# Binding along the edge of an acylphosphatase sheet

The starting design is a 93-residue minibinder that lays a strand and a helix against acylphosphatase from Thermoplasma volcanium.

Target sequence: MLTTRRVRFYGRVQGINFRSNTLVKALELGVKGWIKNLPDGSVEALFSGESEQIEKLISYCVSNMPYAEVKRYDVYIEPYTEFQDFQIKR

Starting design: MTKLEAVASIARALAAAADTGRSPEEVVRRHIEAHPELGARFIRAVPLGDGRHRVYLRVRGEPFIITQRGKDVVISAEALPREVAAFEEVEAQ

The predicted pose of the binder on its target:
């Protein structure tokens, strides 16, 4: 099922290449969208693609991200939006 | 069906029922009963005092929280607060 999930990751998630590692994994899984640091120290991403691949990407970010400590994440329900690539945003 | 799809199904049911006057507990329990394939279990609903409430639940053993204000819902994946975990343990006895 194609879906779009906006996710905010909280914890030790900035300054540890979180966005770059997420980009590489997203490309591997065929997930598109974007990822950015927020001023409050969290990381926000929009993941668009196959639902199971998005869940694998979230699992990677939470459990397999080097040096990261994700204490929790929030998911916002959004309509499906097609993207051409995966980008790191300022 | 993924765990997030199952939780999202419950969150959409809460959003759809926001203007009906039904309690969050009633909405979630009825939805879970009607959809046993979700693998979900209701734990508790708590008002926050600012027009929001939280629904605590498990999907296939994992804890999730849905925070709702009217039709707006946010799903959180995090450990249950200690008092909610204690409530759950008493109910399991």
């Amino acid at each position: 099922m194609l879906t779009t999930r906006r996710v905010r990751f909280y914890g030790r998630v900035q300054g540890i290449n979180f966005r770059s590692n997420t980009l590489v994994k997203a490309l591997e899984l065929g997930v598109k969208g974007w990822i950015k640091n927020l001023p409050d120290g969290s990381v926000e991403a929009l993941f668009s693609g196959e639902s199971e691949q998005i869940e694998k990407l979230i699992s990677y970010c939470v459990s397999n991200m080097p040096y990261a400590e994700v204490k929790r994440y929030d998911v916002y329900i959004e309509p499906y939006t097609e993207f051409q690539d995966f980008q790191i945003k300022r | 069906m993924t765990k997030l799809e199952a939780v999202a199904s419950i969150a959409r049911a809460l959003a759809a029922a926001a203007d009906t006057g039904r309690s969050p507990e009633e909405v979630v329990r009825r939805h879970i009963e009607a959809h046993p394939e979700l693998g979900a279990r209701f734990i508790r609903a708590v008002p926050l005092g600012d027009g929001r409430h939280r629904v605590y639940l498990r999907v296939r053993g994992e804890p999730f929280i849905i925070t709702q204000r009217g039709k707006d819902v946010v799903i959180s994946a995090e450990a249950l607060p200690r008092e909610v975990a204690a409530f759950e343990e008493v109910e399991a006895q």

Every structure here is predicted, and every binding outcome is computed from those models rather than measured.

The binder's strand 4 pairs with a target strand, with backbone hydrogen bonds from binder Ile75 to target Val75 and from binder Ala77 to target Tyr73. Alongside it, the start of the binder's helix 1 rests against target Met1, Ser51 and Glu55. Each mutant carries one substitution in the binder and is compared with the current lead, the best design up to that point.

## Helices 1 and 2

With glutamate 5 changed to aspartate, the predicted hold on the target is far firmer than the starting design's. Both side chains, early in helix 1, touch target Met1 and hydrogen-bond to Ser51, but aspartate adds a salt bridge to target Arg5. The backbone of binder Lys3 also gains a hydrogen bond to target Glu55. The shorter side chain probably places the same charge more suitably, and this mutant becomes the current lead.

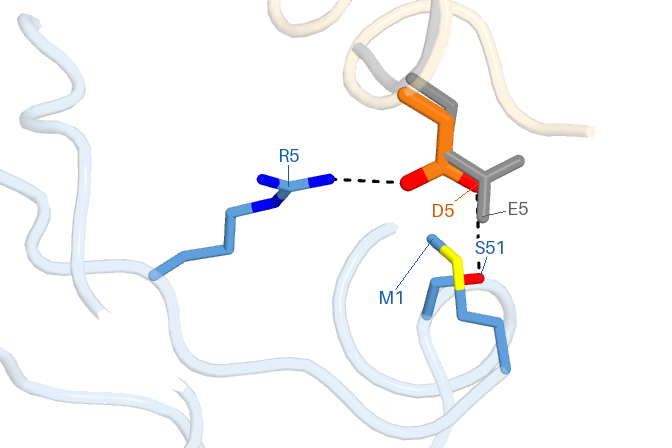
Glutamate 5 to aspartate near target Met1, Arg5 and Ser51, with the old side chain gray, the new one orange and target residues blue. These views use one predicted model apiece and draw its polar contacts as dashes; the description keeps to bonds found in a majority of the models.

Valine 28 to alanine is evaluated as neutral for predicted binding. Neither residue makes a lasting contact with the target from this site in helix 2. Binder Leu4 now leans on target Val75, without evident benefit, and the lead stays as it is.

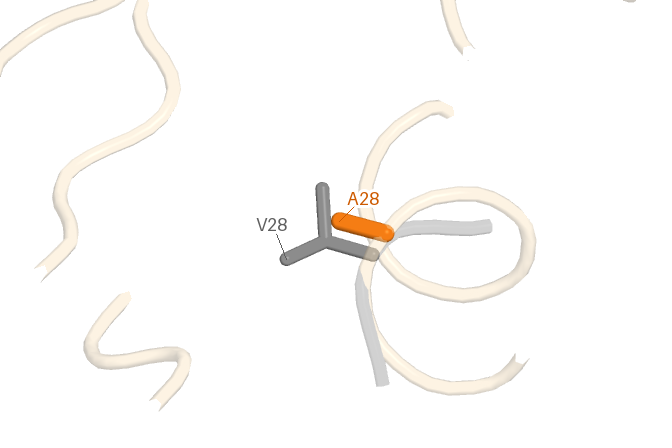
Valine 28 to alanine, with no target residue near enough to draw.

The computed binding call for leucine 4 to proline is a large loss. In the lead, the Leu4 backbone hydrogen-bonds to target Glu55, whereas the mutant cannot be placed on the target with confidence. The first turn of a helix offers free amide hydrogens that suit a carboxylate, and proline has none to give, which may explain the loss. Leucine stays.

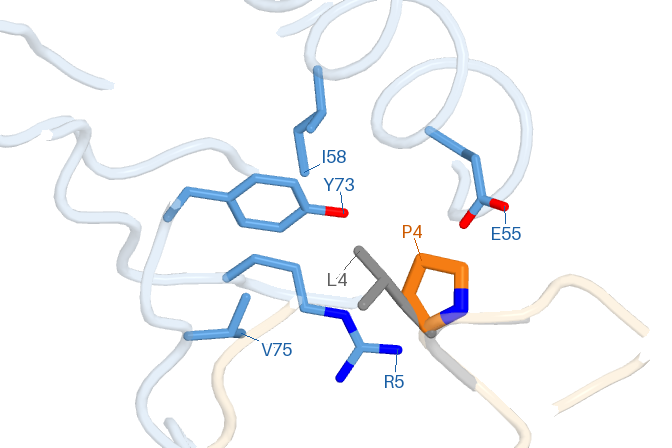
Leucine 4 to proline, laid onto the earlier design's pose, with target Arg5, Glu55, Ile58, Tyr73 and Val75.

## The paired strand

Alanine 77 to threonine is expected to be strongly detrimental to binding. Threonine keeps alanine's backbone pairing and packing with target Tyr73 and adds a hydrogen bond to that residue's backbone, but binder Leu4 loses its bond to target Glu55. A branched side chain here may shift the binder enough to disturb the helix, and the substitution is dropped.

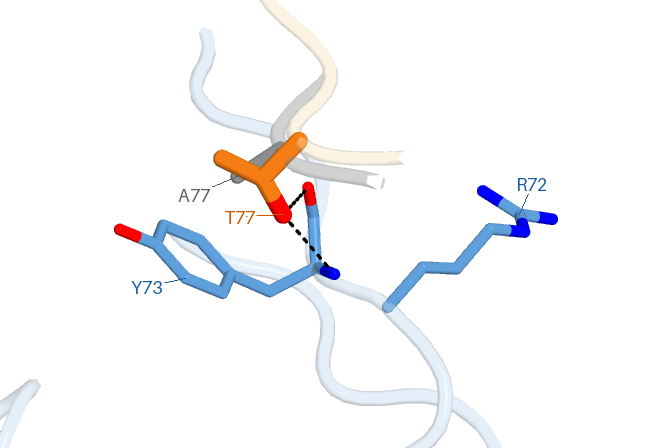
Alanine 77 to threonine beside target Arg72 and Tyr73.

Judged against the current lead, serine 76 to lysine gives a looser modelled hold. Serine's hydrogen bond to target Asp74 becomes a salt bridge, but the lysine also approaches the positive target Arg72. Binder Glu78 loses its salt bridge to that arginine and ends up near the negative Asp74. The new ion pair seems to cost more than it returns among these mixed charges, so serine remains.

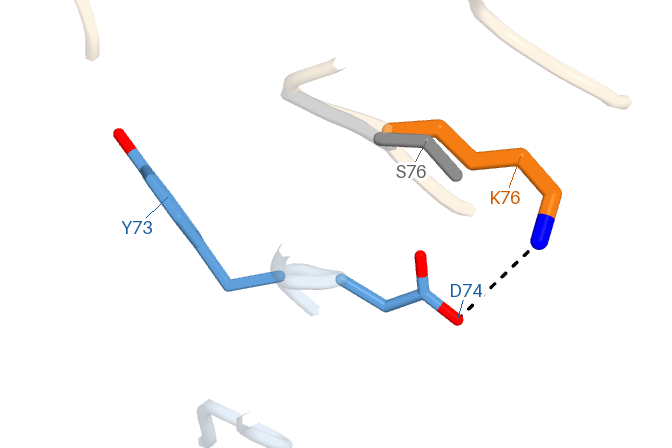
Serine 76 to lysine beside target Tyr73 and Asp74.

For alanine 77 to phenylalanine, the predicted effect on binding is unfavorable. The backbone stays paired with target Tyr73, and the ring extends the packing from Tyr73 to Val75. Binder Leu4 gains packing too, but it and Lys3 lose their backbone bonds to target Glu55, and binder Glu78 loses its salt bridge to target Arg72. Making room for the ring apparently unsettles other contacts, and the lead is unchanged.

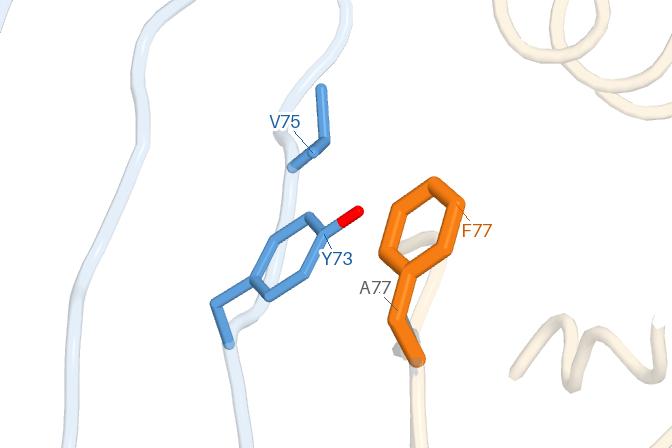
Alanine 77 to phenylalanine with target Tyr73 and Val75.

Alanine 77 to aspartate registers as a large loss in computed binding. Like threonine, aspartate retains the contacts with target Tyr73 and adds a hydrogen bond to its backbone. No contact disappears, so the contacts alone do not explain the result. One possible cost is stripping water from a carboxylate with no positive partner. Alanine is kept.

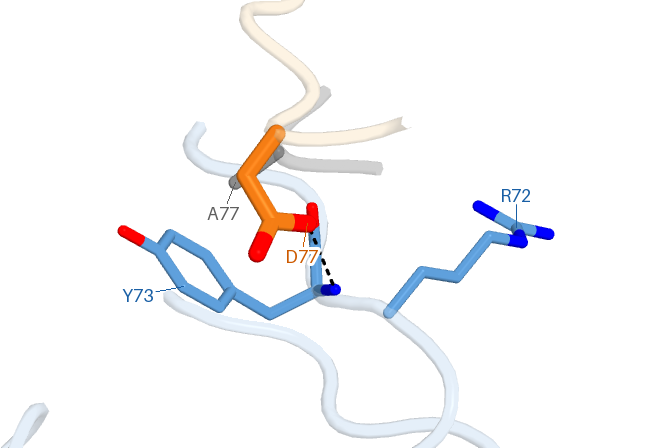
Alanine 77 to aspartate with target Arg72 and Tyr73.

Alanine 77 to proline is expected to be neutral for binding relative to the current lead. Proline still rests on target Tyr73 but gives up the backbone hydrogen bond, and the backbone bonds from binder Lys3 and Leu4 to target Glu55 go too. Binder Ala11 gains a contact with target Ile77. Why the losses are tolerated is unclear, though a compact, nonpolar ring may suit the site. The substitution is not carried forward.

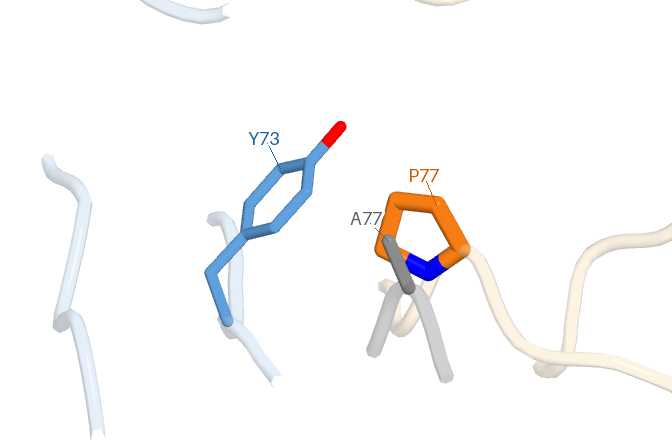
Alanine 77 to proline next to target Tyr73.

## Helix 1, its neighboring strand and an outer loop

With arginine 12 changed to leucine, the modelled hold is firmer. The arginine, in helix 1, sits close to the like charge of target Arg5, whereas leucine only grazes target Ile77. Binder Leu4 also settles against target Val75. Since the new side chain touches so little, relief of repulsion is the likelier source of the gain. This mutant, which retains Asp5, becomes the current lead.

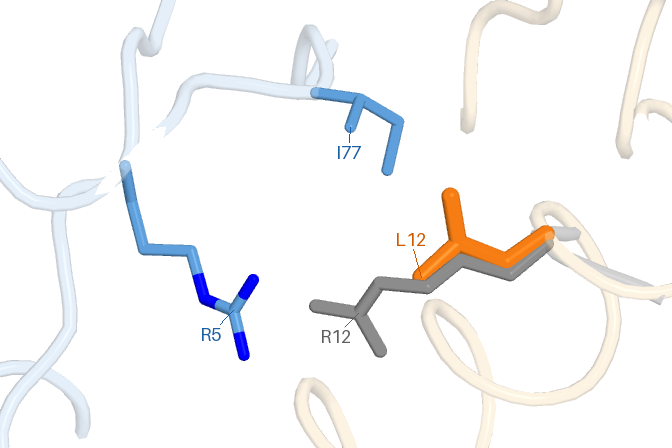
Arginine 12 to leucine with target Arg5 and Ile77.

Lysine 3 to arginine receives a neutral binding prediction. At the start of helix 1, either residue engages target Glu55 through both a backbone hydrogen bond and a salt bridge, although lysine also packs against it. The two positive side chains appear interchangeable, and the lead keeps lysine.

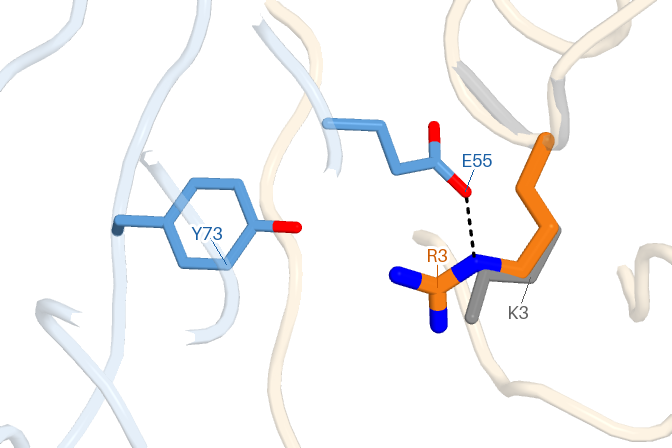
Lysine 3 to arginine with target Glu55 and Tyr73.

The computed call for isoleucine 75 to leucine is a loss of binding. The strand's backbone bond to target Val75 survives, and leucine adds packing against target Val75 and Ile77, but binder Leu4 loses its bond to target Glu55. Isoleucine's branch next to the backbone favors strand geometry, which may matter more than the added contact. Isoleucine stays.

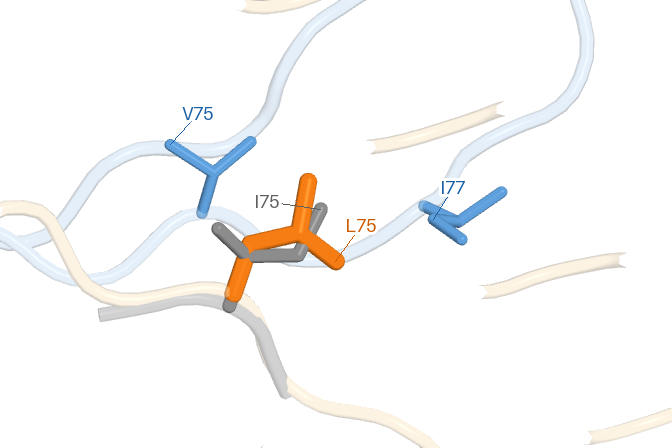
Isoleucine 75 to leucine beside target Val75 and Ile77.

Alanine 77 to leucine is predicted to be highly detrimental to binding. Leucine makes the same contacts with target Tyr73 as alanine, yet target Glu55 loses its hydrogen bonds with binder Thr2 and Leu4 and its salt bridge with Lys3. Side chains that project farther from this site seem hard to accommodate, although size cannot be the whole story, since phenylalanine costs less. The lead retains alanine.

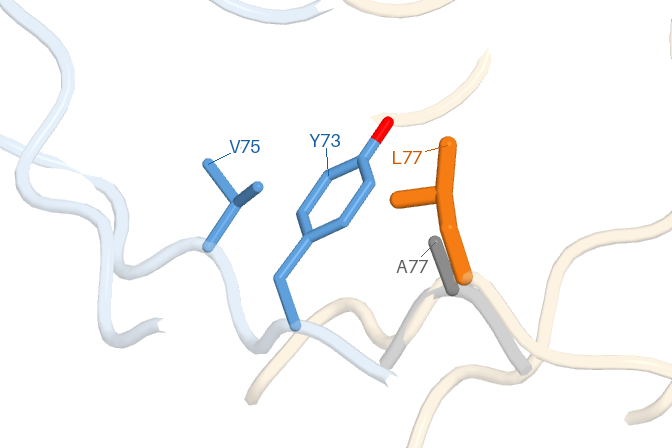
Alanine 77 to leucine beside target Tyr73 and Val75.

Serine 23 to threonine leaves the predicted hold neither firmer nor looser. This loop position has no persistent contact with the target before or after, so the added methyl group presumably has nothing to act on. The lead stands.

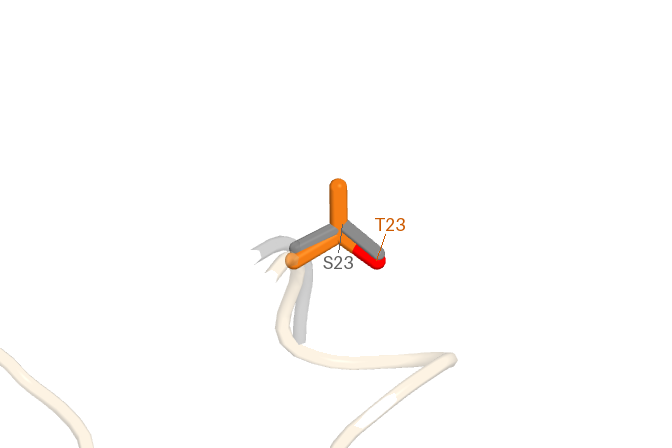
Serine 23 to threonine, with no target residue within drawing range.

## The end of strand 4 and the following loop

Glutamate 78 to valine is evaluated as favorable for predicted binding. Glutamate lies against target Arg72 and forms a salt bridge with it, while valine only brushes Lys71 and Arg72. Just beyond, however, binder Ala79 and Leu80 gain backbone hydrogen bonds with the backbone of target Lys71, and Leu80 meets target Glu69. Valine's preference for an extended backbone plausibly lengthens the pairing, outweighing the lost salt bridge and a lost bond from binder Thr2 to target Glu55. This mutant becomes the current lead.

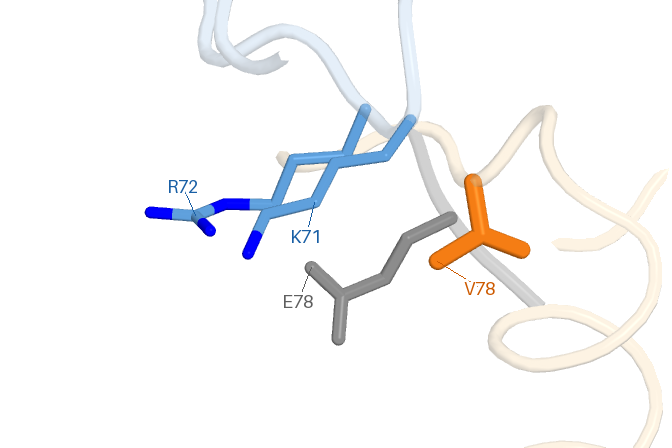
Glutamate 78 to valine with target Lys71 and Arg72.

The modelled binding call for alanine 79 to tyrosine is a loss. From this loop position, tyrosine reaches target Val62 and Tyr73 and hydrogen-bonds to the backbones of target Val70 and Arg72. In exchange, both it and binder Leu80 lose their pairing with target Lys71, and Leu80 leaves target Glu69. The large ring seems to pull the loop out of position, and the substitution is set aside.

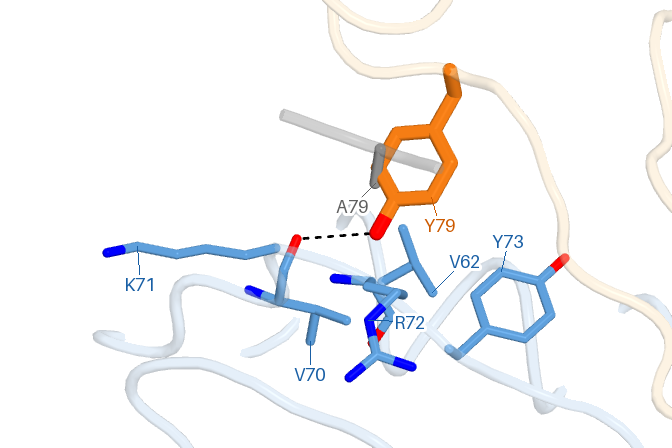
Alanine 79 to tyrosine among target Val62, Val70, Lys71, Arg72 and Tyr73.

Alanine 79 to valine is expected to be neutral for binding. Valine preserves the backbone bond to target Lys71 and adds packing against target Val62, Arg72 and Tyr73, while binder Leu4 loses its bond to target Glu55. These changes may roughly cancel, and the lead keeps alanine.

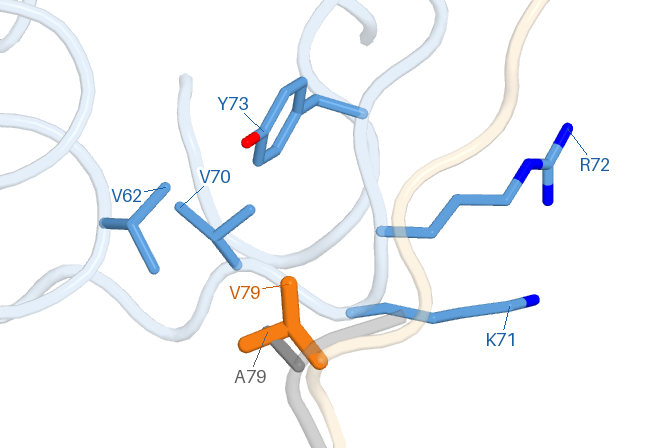
Alanine 79 to valine among target Val62, Val70, Lys71, Arg72 and Tyr73.

## The interface as a whole

The best design overall combines glutamate 5 to aspartate, arginine 12 to leucine and glutamate 78 to valine. Its interface is modelled with confidence, and its predicted binding is far better than the starting design's.

Final design: MTKLDAVASIALALAAAADTGRSPEEVVRRHIEAHPELGARFIRAVPLGDGRHRVYLRVRGEPFIITQRGKDVVISAVALPREVAAFEEVEAQ

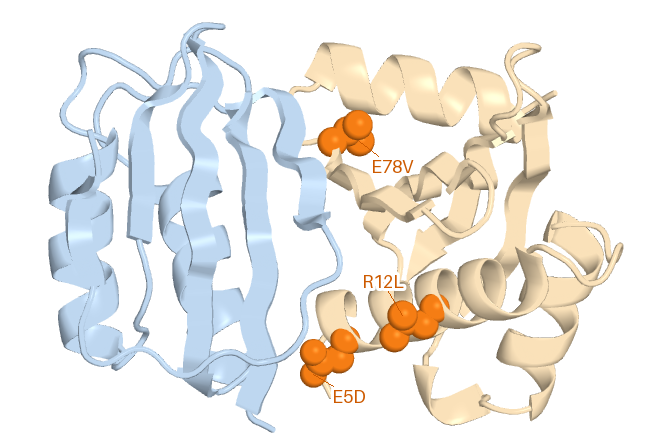
The final complex, with the target pale blue, the binder pale orange and side chains that differ from the start as orange spheres.

The predictions favor a binder that pairs its backbone along the target from Val75 through Tyr73 to Lys71. On the binder, that means isoleucine at 75, a small hydrogen-bonding serine at 76 facing target Asp74, and a strand-forming valine at 78. Position 77 prefers a compact, nonpolar residue, with only proline matching alanine among those tried. Position 79 accepts alanine or valine.

In helix 1, the models favor a free backbone amide at position 4 facing target Glu55, with either lysine or arginine at 3. Near target Arg5, they prefer a short acidic side chain at binder position 5 and an uncharged, nonpolar one at 12.

They disfavor proline at binder position 4, positive charge at 12 or 76, bulky or polar side chains at 77, and a large ring at 79. On this target, an added local contact is often predicted to be a poor trade when it disturbs the strand pairing or the seating of the helix.